Design review of a minibinder against 1-deoxy-D-xylulose-5-phosphate synthase

The target was 1-deoxy-D-xylulose-5-phosphate synthase from Gammaproteobacteria.

Target sequence, possibly a single domain of the enzyme: MRYPRGNAVGVELTPLEKLPIGKGIVKRRGEKLAILNFGTLMPEAAKVAESLNATLVDMRFVKPLDEALILEMAASHEALVTVEENAIMGGAGSGVNEVLMAHRKPVPVLNIGLPDFFIPQGTQEEMRAELGLDAAGMEAKIKAWLA

Starting binder, 94 residues: SPPKLPLNVKGIDRKVEAFLYHFLMFERTGLYKVSLEFALKVLELFRKKYDIKDPKIKEAMLKGFNEILEKYPSYFSEENRELARKYLEKFLSQ

In silico complex, binder last:
Amino acid sequence: MRYPRGNAVGVELTPLEKLPIGKGIVKRRGEKLAILNFGTLMPEAAKVAESLNATLVDMRFVKPLDEALILEMAASHEALVTVEENAIMGGAGSGVNEVLMAHRKPVPVLNIGLPDFFIPQGTQEEMRAELGLDAAGMEAKIKAWLA
Amino acid sequence: SPPKLPLNVKGIDRKVEAFLYHFLMFERTGLYKVSLEFALKVLELFRKKYDIKDPKIKEAMLKGFNEILEKYPSYFSEENRELARKYLEKFLSQ
Repeated sequence: MRYPRGNAVGVELTPLEKLPIGKGIVKRRGEKLAILNFGTLMPEAAKVAESLNATLVDMRFVKPLDEALILEMAASHEALVTVEENAIMGGAGSGVNEVLMAHRKPVPVLNIGLPDFFIPQGTQEEMRAELGLDAAGMEAKIKAWLA
Repeated sequence: SPPKLPLNVKGIDRKVEAFLYHFLMFERTGLYKVSLEFALKVLELFRKKYDIKDPKIKEAMLKGFNEILEKYPSYFSEENRELARKYLEKFLSQ
């Protein structure tokens, strides 16, 4: 393993460093809401986090989940949103829900992801727009959920 | 292997899936207004791509709709199915 500190460092990453397995990264700090992104929707989630002044987290790993980071975000925010391009049932968002339930009273969580029956066709951009997984769709869902 | 729906018209099947996805989110989240708005937006995207007056297009949409509901009966309450069907049929009737 070439990652020098495991949990360390937002200060500097060189090409030779690797981040620890199972550890996420807080990409921006905001208030009240934390968006926990898994995977390829990060550019869209980042736009939403900026618009809503939400904390944005790159979770990086579905297995193992960064349970400590999930609990920290739950303790410091009023609500969590999970974002993934995987099925809502049995995906990373379900794992977040399970961690919260296992450890204490859960905070409100909105899981944004694909339906179990969905068969992707067409371009990724078209799919995201149709499912409301682009930045505009995510933000609309989150605002409606928080209202 | 997981069950997959037989889809006979490329692109139309995905839009039916997207339409029903928003009705699934309607029921699971309680976000009725925004979920309905997304569902109707998907139908308008469909109208931009396909001639919905074509009987073959109407038939493909209804077939895909029914096949998804039959394959995944536990995902939608009877009320939600009826509501989704009413919106789809209204859309197809012009």

Every structure and every effect on binding described here came from computation, and none was measured in an experiment.

The first variant, M25D in the binder's first helix, ranked lower than the starting design. Met25 had rested against the target's Ile88, whereas the aspartate variant could not be placed on the target with confidence. A short, charged side chain was probably a poor partner for that hydrophobic residue.

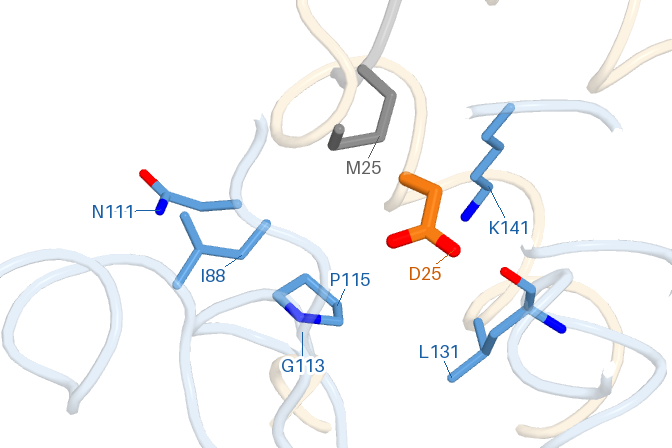
M25D laid onto the earlier design's pose, with the old side chain in gray, the new one in orange and target residues, including Ile88, Pro115 and Leu131, in blue. Throughout, dashed lines are the polar contacts of just the one model drawn; the description keeps to bonds found in a majority of the models.

L45R, in the second helix, came out ahead in the prediction and became the current lead. Leu45 had only grazed the target's Glu130, and Arg45 made similarly marginal contact with Ala129 and Glu130. A positive charge near the glutamate may have helped, although such faint contacts did not establish the reason.

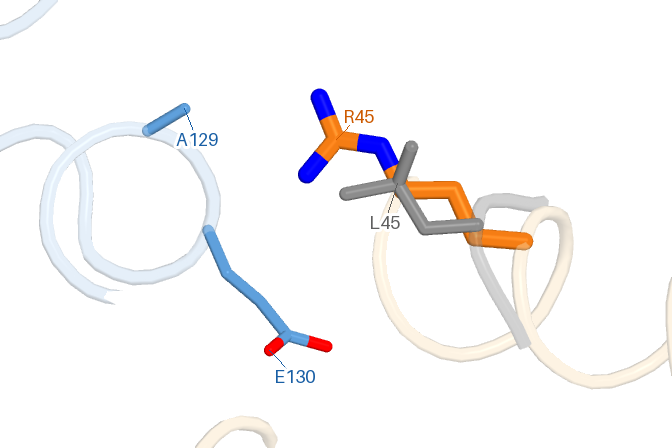
L45R beside the target's Ala129 and Glu130.

With Y21H in the first helix, predicted affinity decreased sharply. Tyr21 had hydrogen-bonded to the backbone of the target's Gly113 while packing against Leu114, Pro115 and Leu131. No reliable pose emerged for histidine, whose smaller, more polar ring presumably could not supply the same reach and packing.

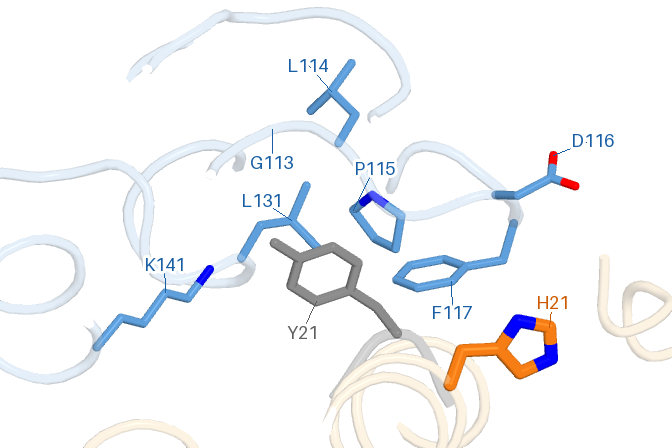
Y21H among target residues including Gly113, Leu114, Pro115 and Leu131.

The second-helix mutation F38Y was predicted to be very harmful. Phe38 had lain against the target's Gly132, Gly137 and Lys141, and adding a hydroxyl left the binder's placement uncertain. Glycines let a ring approach the backbone closely, so there may have been no room for an extra polar group.

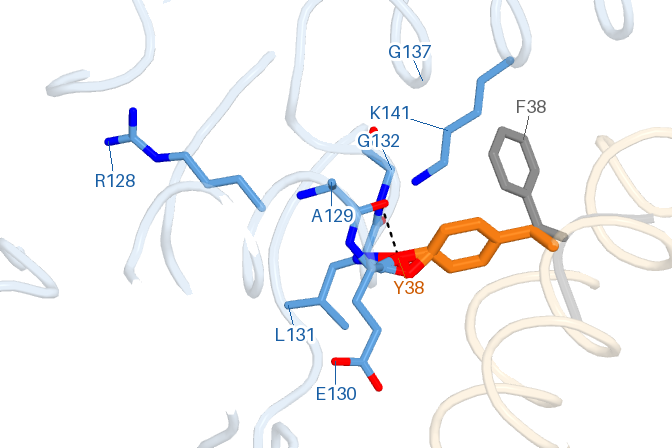
F38Y with nearby target residues, including Gly132, Gly137 and Lys141.

Y21W ranked far lower than the current lead. The tyrosine's backbone hydrogen bond and packing gave way to a complex that could not be modelled confidently. Tryptophan is aromatic too, but its wider ring system and differently placed donor probably did not fit the site.

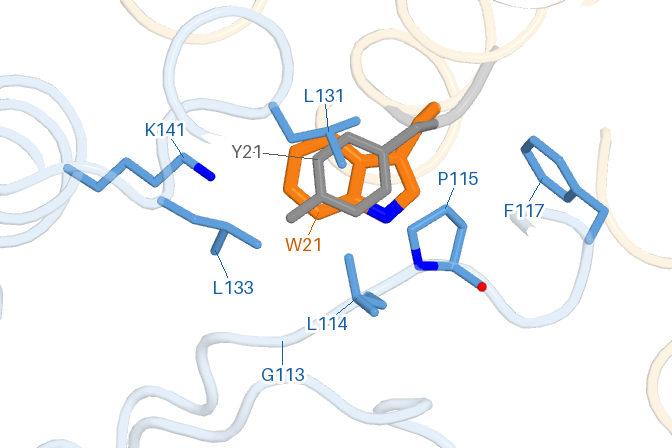
Y21W near the target's Gly113, Pro115, Leu131 and Leu133.

The variant carrying V34E, in the second helix, was predicted to bind much more weakly. Val34 had sat against Ala140 and Ala144 on a target helix, and glutamate yielded no dependable pose. These alanines offer a small nonpolar surface, which likely suited neither the added length nor the charge.

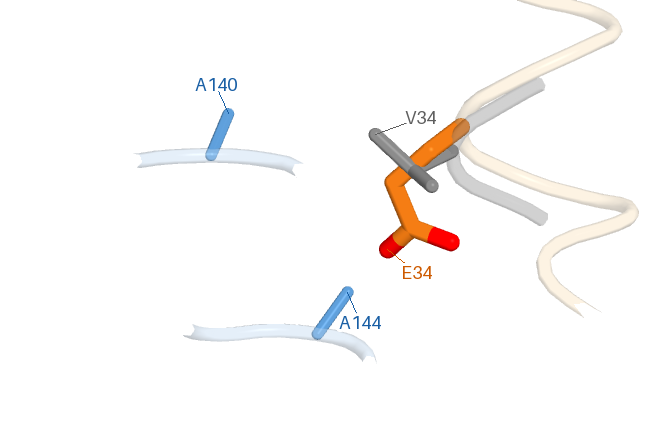
V34E opposite the target's Ala140 and Ala144.

V34F, at the same position, came out far behind in the prediction. Valine's contacts with the two alanines again had no trustworthy replacement. Since phenylalanine is hydrophobic, the two results together suggested that this spot needed a compact side chain, perhaps because the helices approached each other closely.

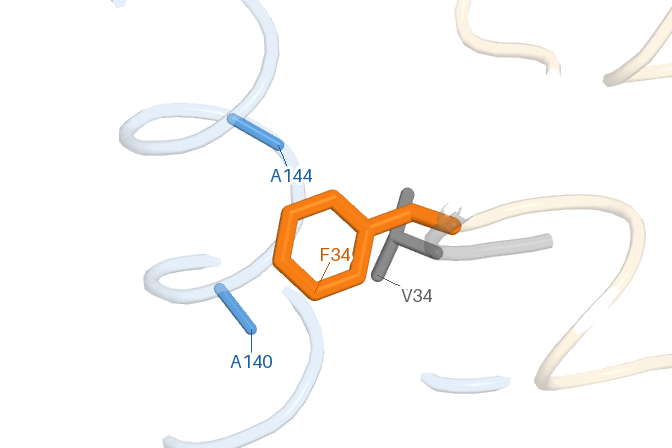
V34F shown with the target's Ala140 and Ala144.

Y21R caused a large decrease in predicted affinity. Where tyrosine had linked the target's Gly113 backbone to the neighbouring hydrophobic residues, arginine gave no well-defined arrangement. It can donate hydrogen bonds, but a flexible, charged chain was probably a poor substitute for the ring.

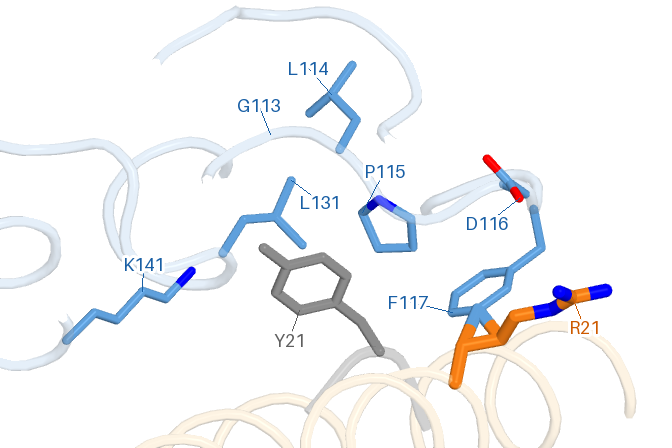
Y21R with target residues including Gly113, Pro115, Asp116 and Lys141.

Y21F ranked lower than the current lead, though less severely than the other mutations at this position. Phe21 kept the packing against the target's Leu114, Pro115 and Leu131, and both it and the binder's Met25 picked up contact with Ile88, but the hydrogen bond to Gly113 was gone. The ring's shape thus appeared to preserve the fit, with the hydroxyl adding something that extra packing did not replace.

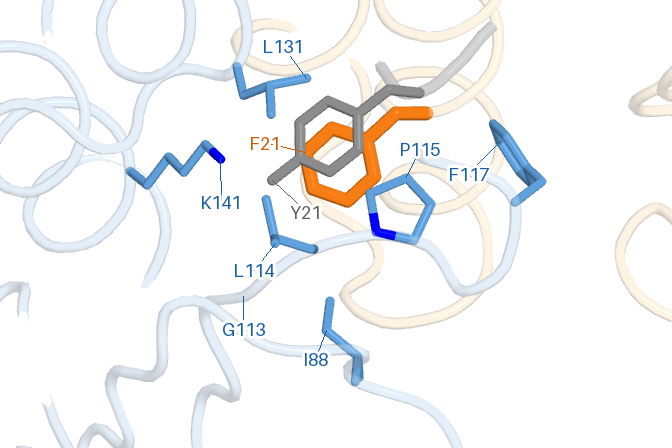
Y21F amid the target's Ile88, Gly113, Leu114, Pro115 and Leu131.

R45W was predicted to be strongly harmful, so Arg45 stayed. Arginine had only brushed the target's Ala129 and Glu130, yet with tryptophan the binder had no convincing placement. Those light contacts did not explain so large an effect, though a rigid, bulky ring may have been hard to accommodate.

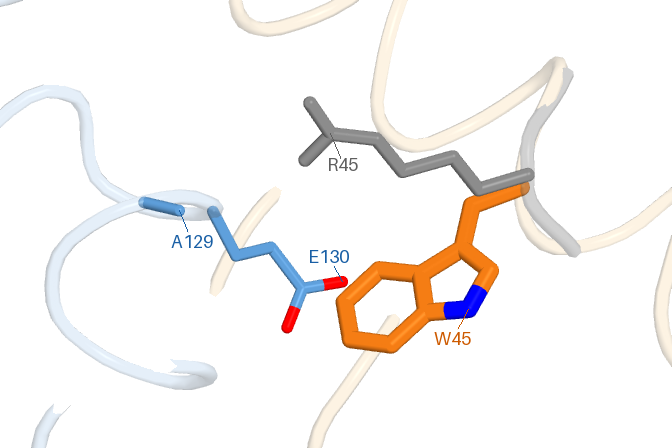
R45W laid onto the earlier design's pose, beside the target's Ala129 and Glu130.

K10F, in the loop before the first helix, came out behind in the prediction. Lys10 had made glancing contact with the target's Gln121, and Phe10 found no consistent partner. The mutation may simply have left a hydrophobic ring exposed, but the contacts offered little evidence.

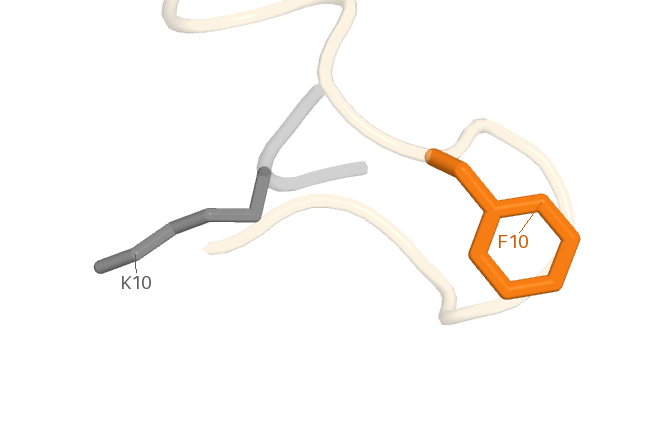
K10F with the old binder laid onto the new pose and no target residue close enough to draw.

Predicted affinity increased with R14M in the first helix, and this mutation joined L45R in the current lead. Arg14 had packed against the target's Phe118, Gln121 and Met127 and formed a salt bridge with Glu130. Met14 touched Phe118, Gln121 and Glu130, while the binder's Arg45 now formed a salt bridge to that glutamate. Elsewhere, the binder's Glu17 gained a hydrogen bond to the target's Ile119 backbone, Tyr21 traded contact with Leu114 for Phe117, and Leu24 lost contact with Pro115. Methionine plausibly suited the partly nonpolar site while Arg45 took over the charge pairing.

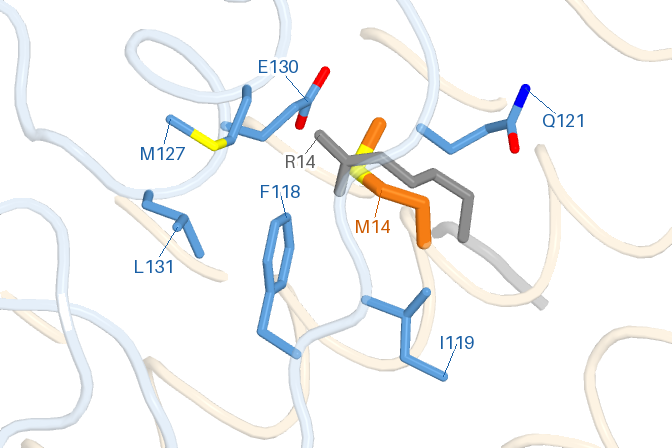
R14M with the target's Phe118, Gln121, Met127 and Glu130.

A18V, one helical turn further along, was predicted to bind more weakly and was not kept. Ala18 had touched the target's Glu130, and valine reached Leu131 as well. The binder's Tyr21 and Arg45 gained packing against Leu114 and Glu130, respectively, but Met14 lost Phe118 and Gln121, and Glu17 lost its hydrogen bond to Ile119. The branched side chain may have nudged the helix away from that target loop.

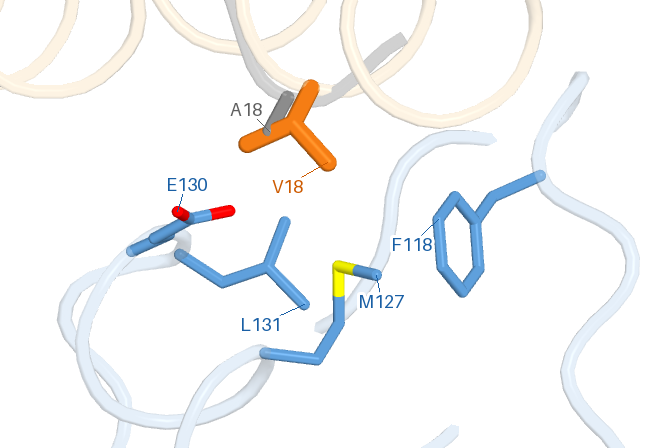
A18V near the target's Phe118, Met127, Glu130 and Leu131.

L24W, also in the first helix, ranked higher and was carried forward. In the current lead, Leu24 had contacted only the target's Phe117, whereas Trp24 spread across Ile88, Leu114, Pro115 and Phe117. The binder's Tyr21 lost contact with Phe117, as did its Arg28 with the target's Met89. Covering the hydrophobic patch with a broad ring apparently outweighed those losses.

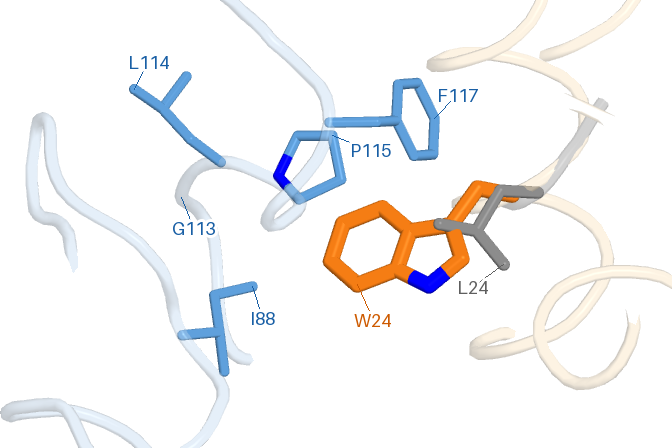
L24W with the target's Ile88, Leu114, Pro115 and Phe117.

The first-helix mutation E17S was predicted to be helpful and entered the current lead. Ser17 retained the glutamate's contacts with the target's Phe117 and Phe118, still hydrogen-bonded to the Ile119 backbone, and also packed against Ile119. The binder's Asp13 and Met14 now reached Ile119 too, and the backbone of its Gly11 hydrogen-bonded to the target's Gln121. The shorter side chain probably let the start of the helix settle closer to this loop.

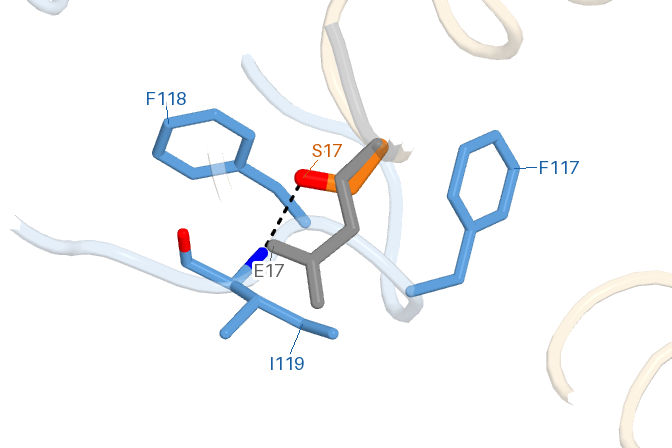
E17S beside the target's Phe117, Phe118 and Ile119.

The best design overall combined R14M, E17S, L24W and L45R. It ranked far higher than the starting design, and its interface was predicted with confidence.

Final sequence: SPPKLPLNVKGIDMKVSAFLYHFWMFERTGLYKVSLEFALKVLERFRKKYDIKDPKIKEAMLKGFNEILEKYPSYFSEENRELARKYLEKFLSQ

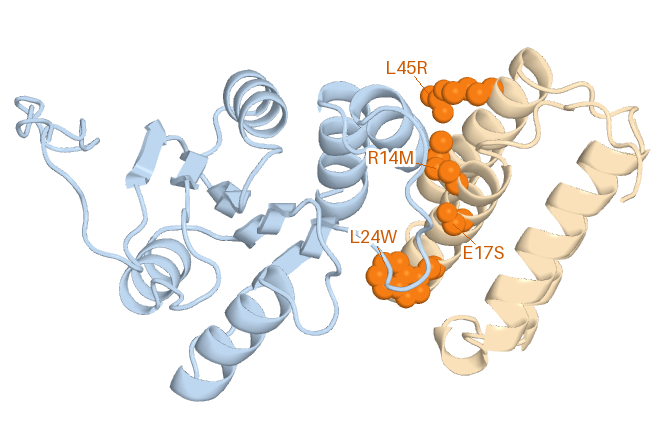
The whole final complex, with the target in pale blue, the binder in pale orange and the side chains that differ from the start as orange spheres.

Overall, the predictions favored a first helix that combined hydrophobic packing with hydrogen bonds to the target's backbone. Tyr21, bonded to the target's Gly113, outranked every replacement tried. Position 24 favored a broad aromatic over the target's Ile88, Pro115 and Phe117, position 14 a flexible nonpolar chain beside Phe118, and position 17 a small polar residue at Ile119. On the binder's second helix, the preferred residues were compact Val34 against the target's two alanines, Phe38 against its glycines, and Arg45 near Glu130. In the final model, the binder's Leu20, Ile68, Tyr72, Tyr75 and Phe76 also surrounded the target's Phe117, and its Lys15 and His22 engaged Glu130, although none of these positions was varied.

The predictions most strongly disfavored histidine, tryptophan or arginine at binder position 21, larger or charged residues at 34, a ring hydroxyl at 38 and tryptophan at 45. Smaller penalties came with phenylalanine at 10 or 21, valine at 18 and aspartate at 25. Added hydrophobic bulk was favored at position 24, where there was a broad nonpolar surface to cover, and disfavored where small residues already met the target.